# Side-chain replacements in a minibinder against a bacterial thioesterase

The target was a bacterial thioesterase, or possibly one domain of it. Its site consisted mainly of hydrophobic helical surface, bordered by a short strand, loops and several charged residues.

Target sequence: MNLYLRMLWVMLSSLWKPEMRVDALTSTLEQRVLPNDLDLNLHMNNGRFLTVCDLSRVDLFIRTGLLALMLKQKWAPIIVRHTMDYKKPLRPFQKYTVSMSITRWDEKYFYATHQFLSRGKVVAEGESTAVLLGREGVVPPEKVIEAVTARQNRTAVESH

Starting minibinder, 76 residues: SKELEEMVKMAKRGWREAKELAPLLTDFLKDAEKSGSIDKMPGFFVTFLRLMPLAVPILKPIYEKLAKKLEKERSQ

A model of the two together, with the target as the first chain:
């Protein structure tokens, strides 16, 4: 289902947040279970956990400067695999954080972990695998990281 | 105040980034629609890109208001 207003809010707030450096590619968002997140048992729907992880991706794309590079270079993200282990239910209006960390990459894939925390406990966690596709095929993650790093260095100089 | 200065700095960065992204976004979506690659993209990403143009008109008046407030504070 759609998350239009929530995505707009994340997008606007991400534009105001500090830069996310390439040595700590971690997005953490504070969220609350809303009525449209619930299943018939009044728990957060299992599929919604995956959808909420997309908010972490938006935060990461903006705060690293990767979004600008993707638009310039015509790179598109493709989510190849996403897993989620559900440990505890989330109830109506319950506060939680959703975190995404890009933990490693190889010559083709970015690997990320996802974690949902509430009251100091992990309520769900999972992993995802992604590629960036450009006009000539898969963009090597090393090139992506190098480009992000170069952009971040240039932007820091212009801010001074 | 330090808080107001930080708010203006963050608002300025957000406004500049939104202005930089706007023409890139237009070009990206036009190219993706022509090539058909937009059909291969994740739905959340397409939604995100279509919502992004709203950031410019929302952020501009916020930045201008904060910058004006800081200017007034510094002249006193």
């Amino acid at each position: 289902m759609n998350l239009y207003l929530r995505m707009l809010w994340v997008m606007l707030s991400s534009l105001w947040k500090p830069e996310m450096r390439v040595d700590a590619l971690t997005s953490t968002l504070e969220q609350r279970v809303l009525p449209n997140d619930l299943d018939l048992n009044l728990h957060m729907n299992n599929g919604r956990f995956l959808t909420v992880c997309d908010l972490s991706r938006v935060d990461l794309f903006i705060r690293t400067g990767l979004l600008a590079l993707m638009l310039k270079q015509k790179w598109a993200p493709i989510i190849v695999r996403h897993t989620m282990d559900y440990k505890k239910p989330l109830r109506p209006f319950q506060k939680y954080t959703v975190s995404m960390s890009i933990t490693r990459w190889d010559e083709k894939y970015f690997y990320a972990t996802h974690q949902f925390l509430s009251r100091g406990k992990v309520v769900a966690e999972g992993e995802s695998t992604a590629v960036l596709l450009g006009r000539e095929g898969v963009v090597p993650p090393e090139k992506v990281i190098e480009a992000v790093t170069a952009r971040q260095n240039r932007t820091a100089v212009e801010s001074h | 105040s330090k808080e107001l200065e930080e708010m203006v700095k963050m608002a300025k960065r957000g406004w500049r980034e939104a202005k930089e992204l706007a023409p890139l976004l237009t070009d990206f979506l036009k190219d993706a629609e022509k090539s058909g690659s937009i059909d291969k993209m994740p739905g959340f990403f397409v939604t995100f890109l279509r919502l992004m143009p709203l950031a410019v008109p929302i952020l501009k008046p916020i930045y201008e208001k904060l910058a004006k407030k800081l200017e007034k504070e510094r002249s006193q």

The binder met this site with two helices and their connecting loop. All structures and binding outcomes were computed, and none was measured. In each round a script made replacements in the current lead, the best design up to that point, and these were carried forward only where stated. Residues belong to the binder unless assigned to the target.

## The helix ends beside the binder loop

In round 1, Phe28 to Tyr with Leu49 to Ala was expected to leave binding about as it was. Tyr28, on helix 1, gained a hydrogen bond to the backbone of target Trp75 but lost contact with target Met70. Ala49, on helix 2, gave up only marginal contacts.

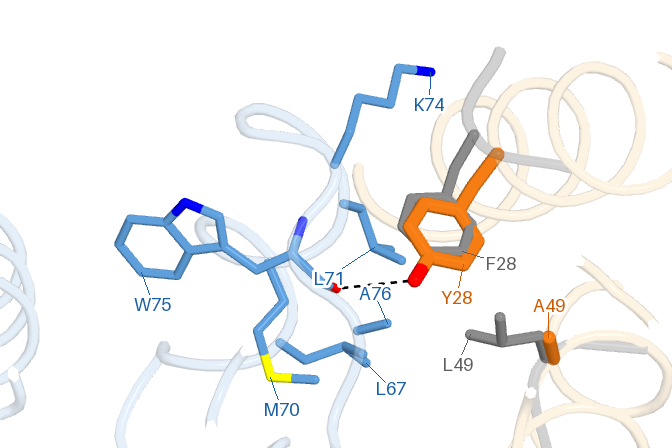
Phe28 to Tyr and Leu49 to Ala (old side chains gray, new ones orange) beside target Leu67, Met70, Leu71 and Trp75 (blue). Dashes in these pictures mark polar contacts in a single prediction; the text follows the consensus of the predictions, so the two can differ.

Taken as a pair, Leu24 to Arg and Phe28 to Trp in round 2 appeared to strongly disfavor predicted binding. Leu24 had rested against target Leu71 and Lys72, whereas arginine only grazed the lysine. Trading hydrophobic cover for a positive charge near lysines was plausibly costly, although the bulkier Trp28 may have contributed.

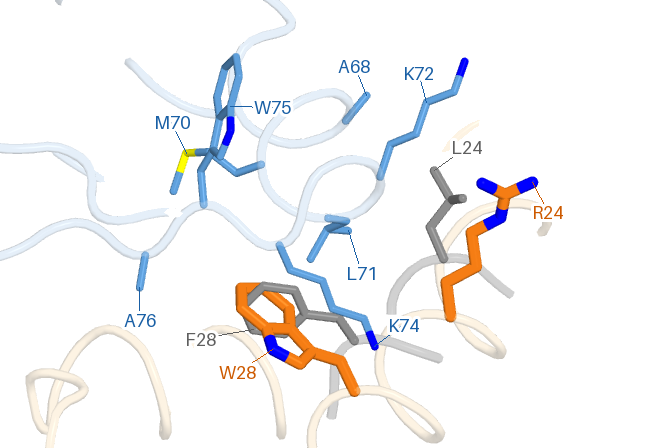
Phe28 to Trp and Leu24 to Arg near target Leu71, Lys72 and Lys74.

In round 3, Phe44 to Asn with Leu54 to Met was likely neutral for modelled binding, relative to the current lead. Phe44, early in helix 2, had lain against target Asp54, Arg57 and Phe61. Asparagine instead touched target Met7 and hydrogen-bonded to target Asp54, perhaps compensating for the missing ring. Met54 preserved the contact with target Leu8.

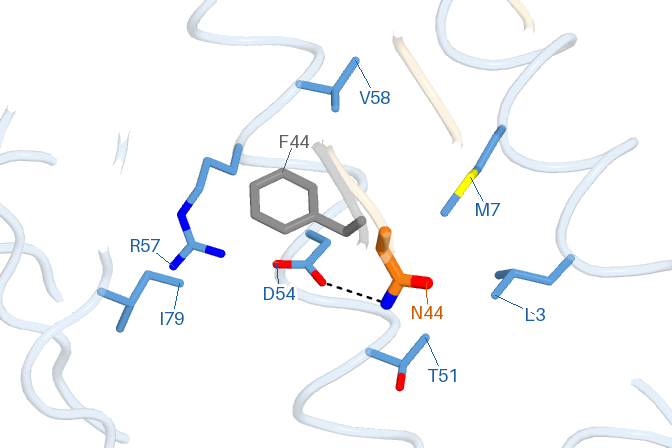
Phe44 to Asn among target Met7, Asp54 and Arg57.

Predicted affinity fell sharply in round 4, following Phe28 to Trp and Phe44 to Ala. Trp28 made broader contact, including hydrogen bonds to the backbone of target Met70 and Trp75, but Ala44 reached only target Asp54. Alanine offered neither a ring nor a polar substitute, which may have outweighed those gains.

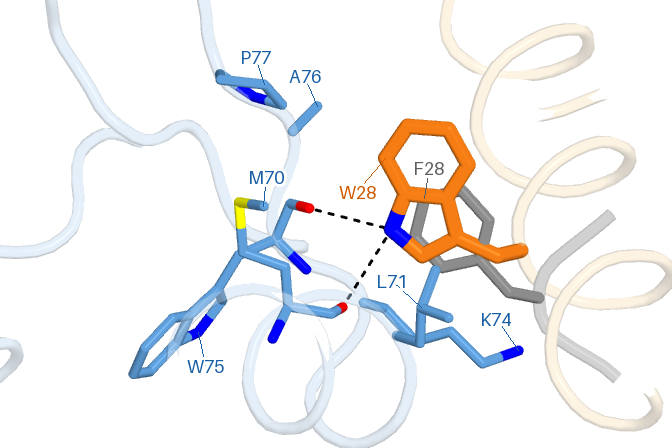
Phe28 to Trp beside target Met70, Trp75 and Pro77.

In round 5, Glu20 to Leu with Phe44 to Arg was expected to weaken binding. Leu20 could not keep the salt bridge to target Arg151. Arg44 formed one with target Asp54 but left target Arg57 and Phe61, so the new charge pair apparently did not repay the combined losses.

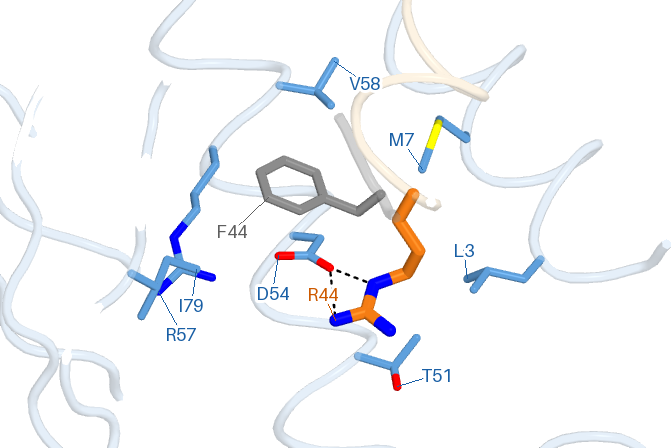
Phe44 to Arg near target Leu3, Thr51, Asp54 and Arg57.

Taken together, Arg13 to Met and Pro42 to Val in round 6 appeared to disfavor computed binding severely. Arg13 had hydrogen-bonded to the backbone of target Lys17, and Pro42, in the loop, had met target Pro77 and Ile78. The variant could not be placed reliably on the target, so no new contacts could explain the result.

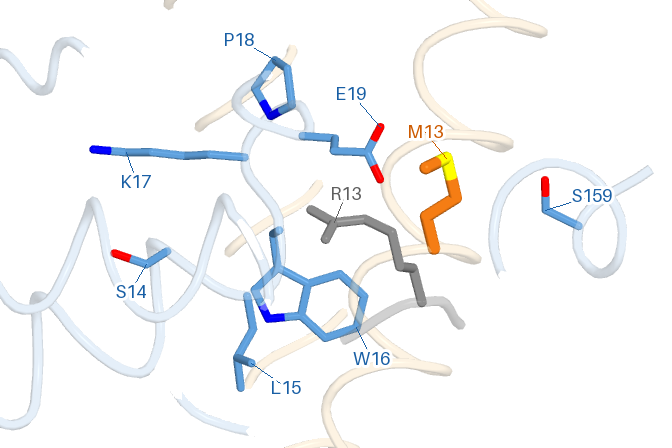
Arg13 to Met with target Trp16, Lys17 and Pro18.

In round 7, Gly14 to Phe with Phe44 to Lys was predicted to be highly detrimental relative to the current lead. Phe14 gained packing against target Leu15 and Trp16, but Lys44 retained only target Asp54, and several peripheral salt bridges rearranged. Lost aromatic packing at position 44 was one possible cause, and added bulk at position 14 another.

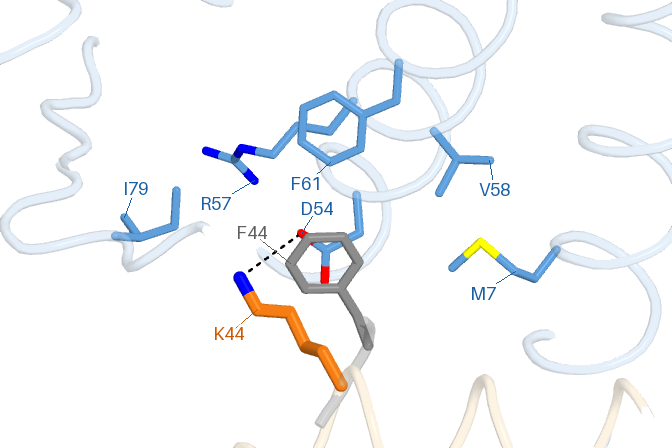
Phe44 to Lys among target Asp54, Arg57 and Phe61.

## The central hydrophobic surface and its borders

Predicted affinity increased in round 8, following Phe28 to Tyr and Phe48 to Met, and this variant became the current lead. Tyr28 bonded to the backbone of target Trp75, this time keeping target Met70. Met48 stayed against target Met11, Val58 and Leu67 while releasing target Ile62. A flexible chain may have fitted this hydrophobic patch better than a rigid ring, although neither replacement was tested alone.

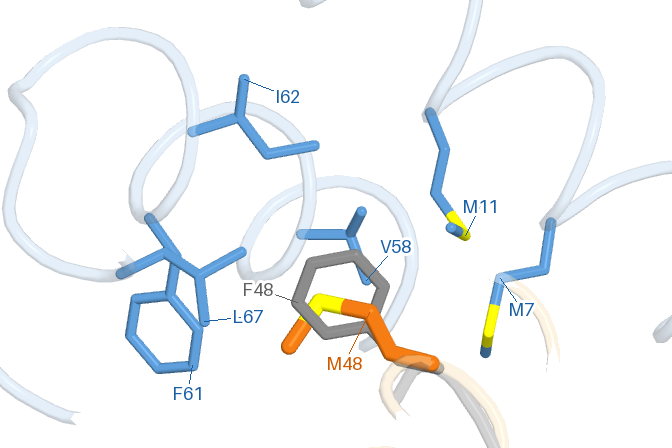
Phe48 to Met against target Met11, Val58, Ile62 and Leu67.

In round 9, Ile58 to Val with Leu59 to Phe was expected to leave binding essentially unchanged. Val58 still met target Leu12, while Phe59 lost that residue but kept target Leu15 and Trp16. This end of helix 2 seemed tolerant of hydrophobic exchanges.

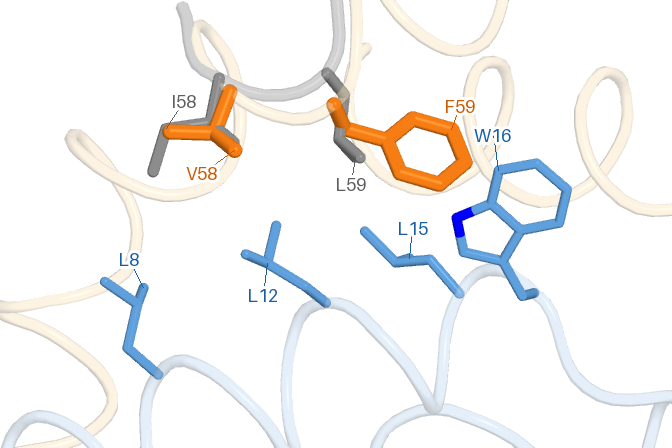
Leu59 to Phe and Ile58 to Val beside target Leu12, Leu15 and Trp16.

In combination, Tyr28 to Gln and Phe45 to Tyr in round 10 appeared to strongly disfavor modelled binding. Gln28 touched only target Leu71, forfeiting the backbone hydrogen bond and most of the ring's packing. Tyr45 lost target Leu67 and brought a hydroxyl into nonpolar surroundings, possibly a further penalty.

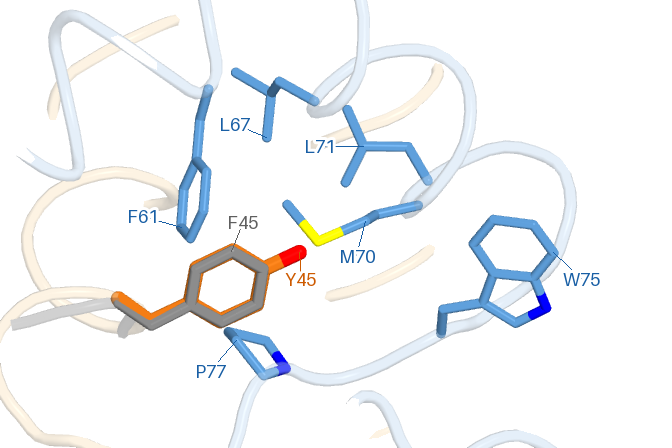
Phe45 to Tyr among target Phe61, Leu67, Met70 and Pro77.

In round 11, Asp27 to Arg with Asp31 to Gly was likely neutral for predicted binding, compared with the current lead. The salt bridges to target Lys74 and Arg135 disappeared, suggesting that they had contributed little, as is common for charge pairs exposed to water.

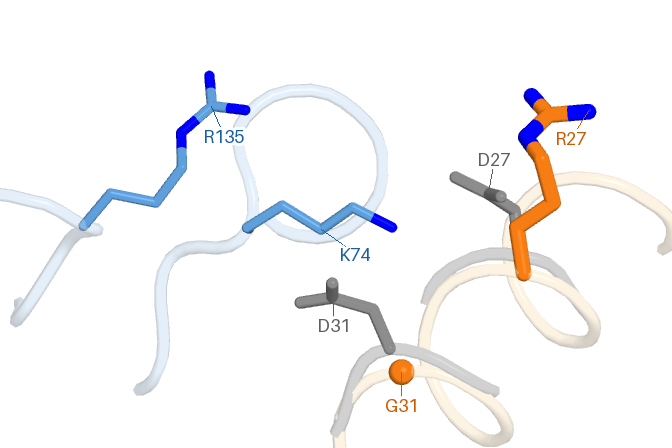
Asp31 to Gly and Asp27 to Arg near target Lys74 and Arg135.

Computed affinity decreased in round 12, following Ala11 to Trp and Ala18 to Tyr. Trp11 met target Trp16, as alanine had, while Ile62 lost its contact with that residue. Tyr18 found no stable partner on the target. The large ring at position 11 may have displaced existing packing.

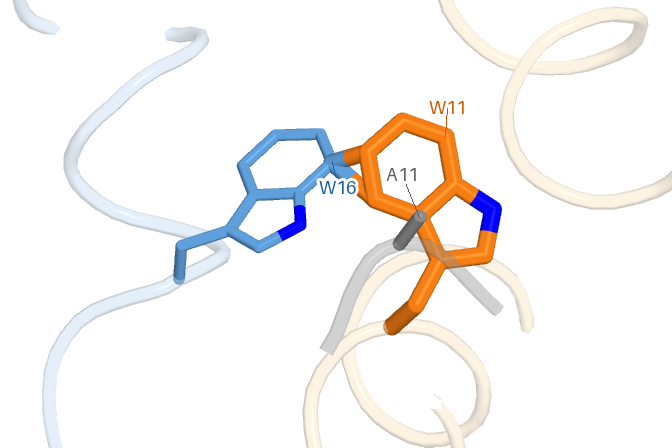
Ala11 to Trp beside target Trp16.

In round 13, Tyr28 to Gln with Leu51 to Val was expected to weaken binding greatly. Val51 kept the leucine's contacts and added target Leu8, whereas Gln28 again retained only target Leu71. Read alongside round 10, this pointed to loss of the aromatic ring as the likelier cause.

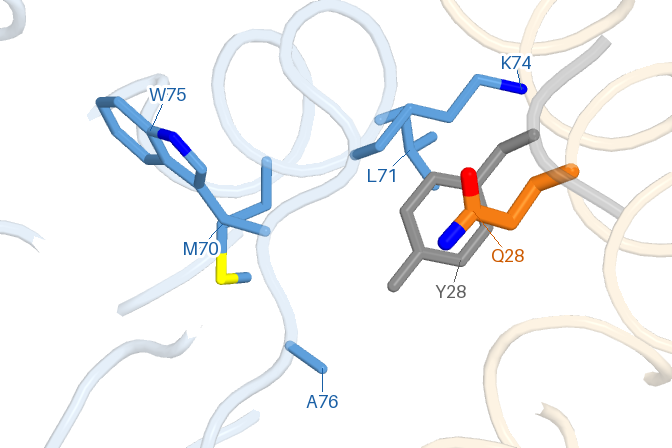
Tyr28 to Gln near target Met70, Leu71, Lys74 and Trp75.

Taken jointly, Phe44 to Met and Ala55 to Gly in round 14 appeared to disfavor predicted binding. Met44 shifted from target Arg57, Val58 and Phe61 toward target Leu3, Met7 and Thr51, so hydrophobicity alone did not reproduce the ring's placement. Gly55 lost faint contacts and may also have destabilized helix 2.

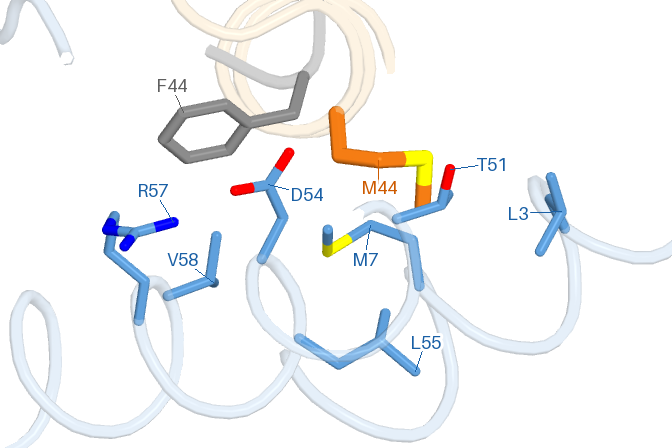
Phe44 to Met among target Leu3, Met7, Thr51 and Asp54.

In round 15, Ala11 to Trp with Asp31 to Trp was likely detrimental to modelled binding, relative to the current lead. Trp31 lay against target Lys74 but could not bridge to target Arg135. Since round 11 had tolerated losing that bridge, suspicion fell on Trp11, which again coincided with Ile62 leaving target Trp16.

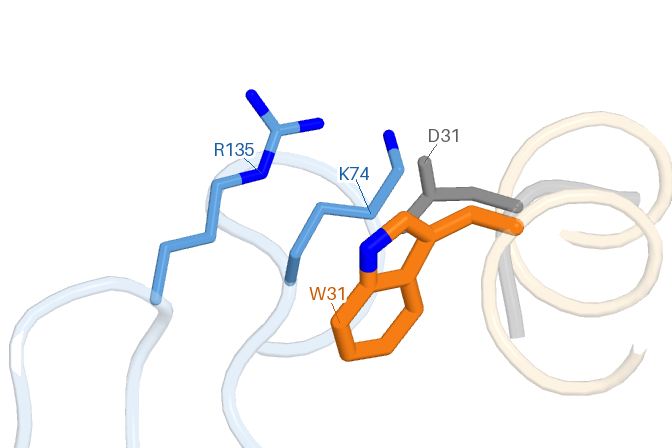
Asp31 to Trp beside target Lys74 and Arg135.

Predicted affinity was maintained in round 16, following Ala18 to Met and Met48 to Leu. Leu48 contacted target Met11, Val58 and Leu67 just as methionine had, suggesting that either aliphatic chain suited the patch. Met18 settled against target Leu15 without evident net benefit.

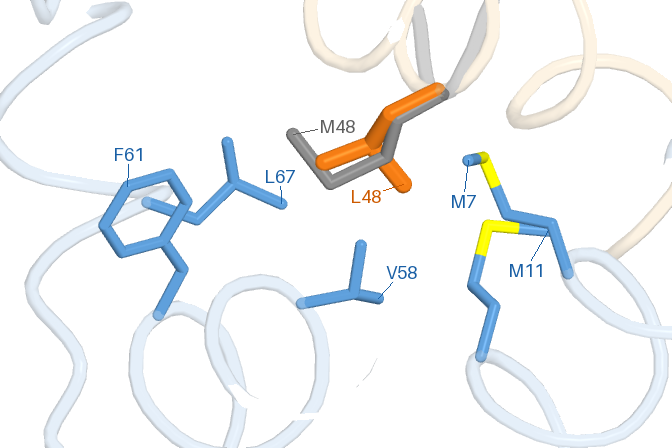
Met48 to Leu against target Met11, Val58 and Leu67.

## The flanks near target Leu15, Trp75 and Asp54

In round 17, Gly14 to Ala with Glu17 to Lys was expected to improve binding, and both were carried forward. Ala14 turned glancing contacts with target Leu15 and Trp16 into packing. Lys17 gave up a salt bridge to target Arg151 and lay against target Leu15. Better cover of this nonpolar patch, and alanine's preference for helices, could account for the gain.

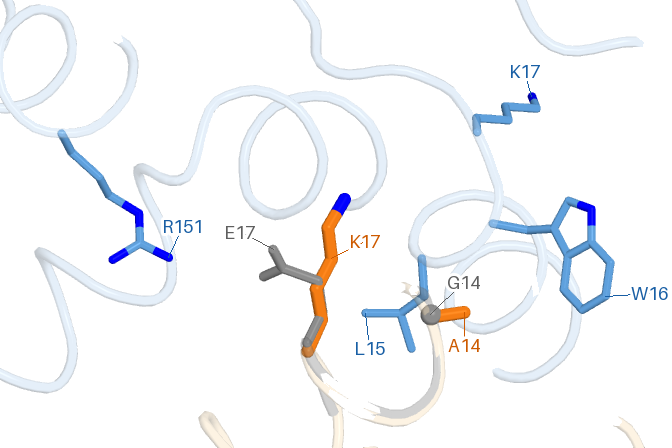
Glu17 to Lys and Gly14 to Ala near target Leu15, Trp16 and Arg151.

Taken as a pair, Lys17 to Arg and Leu25 to Ala in round 18 appeared to favor computed binding, and the variant became the current lead. Arg17 kept target Leu15 and hydrogen-bonded to the backbone of target Ser14, Leu15 and Lys17. Its guanidinium group plausibly suited the free carbonyls at the end of this target helix. Ala25 largely withdrew from target Leu71, which Leu49 now engaged.

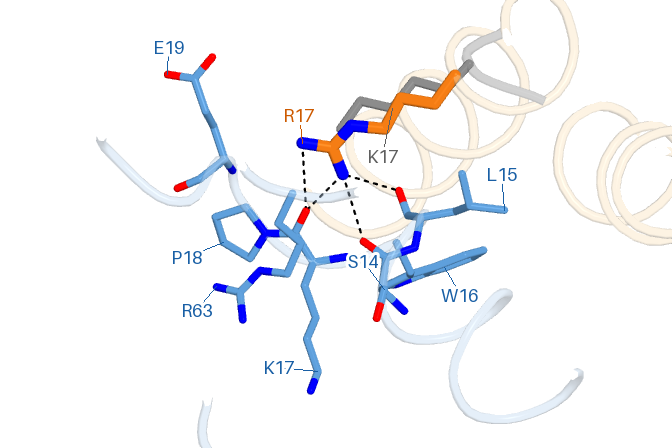
Lys17 to Arg beside target Ser14, Leu15 and Lys17.

In round 19, Tyr28 to Phe with Phe44 to Tyr was predicted to be neutral relative to the current lead. Both rings kept their packing partners, although Phe28 lacked the hydrogen bond to target Trp75. Unless opposing effects cancelled, the rings mattered more than the hydroxyls.

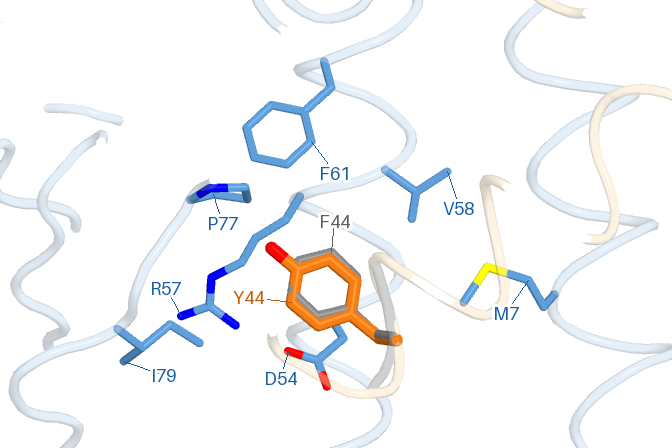
Phe44 to Tyr among target Asp54, Arg57, Val58 and Phe61.

## The whole interface

The best design overall came from round 18 and was predicted to bind far better than the start, with a confidently modelled interface. Its net replacements were Gly14 to Ala, Glu17 to Arg, Leu25 to Ala, Phe28 to Tyr and Phe48 to Met.

Final sequence: SKELEEMVKMAKRAWRRAKELAPLATDYLKDAEKSGSIDKMPGFFVTMLRLMPLAVPILKPIYEKLAKKLEKERSQ

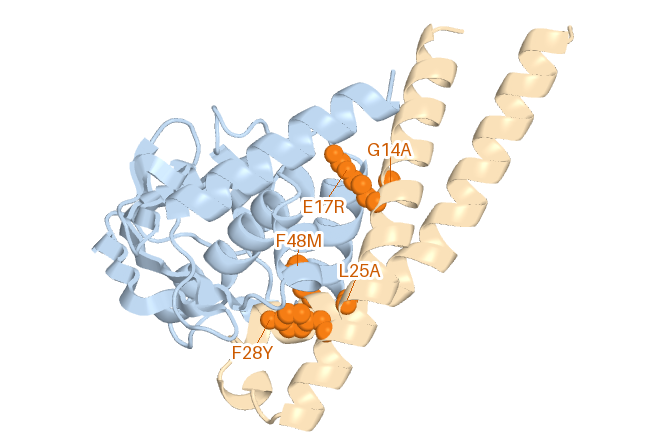
The final complex, with the target pale blue, the binder pale orange and side chains that differ from the start as orange spheres.

Because replacements came in pairs, preferences at single positions remained inferences. The predictions favored a close-fitting hydrophobic face with hydrogen bonds to the target backbone at its edges. On helix 1, this meant alanine at position 14 against target Leu15 and Trp16, arginine at 17 reaching the adjacent backbone, and tyrosine or phenylalanine at 28 over target Leu71, Lys74 and Trp75. On helix 2, it meant methionine or leucine at 48 and phenylalanine or tyrosine at 44, where a hydrogen-bonding asparagine was also tolerated. Arg13, Leu24, Pro42 and Phe45 seemed worth preserving, although each was replaced only once, whereas the salt bridges from positions 27 and 31 appeared dispensable.

The predictions disfavored variants carrying glutamine or tryptophan at 28, tryptophan at 11, or alanine, lysine, arginine or methionine at 44. In general, they argued against giving up well-seated packing for extra bulk or a new charge pair.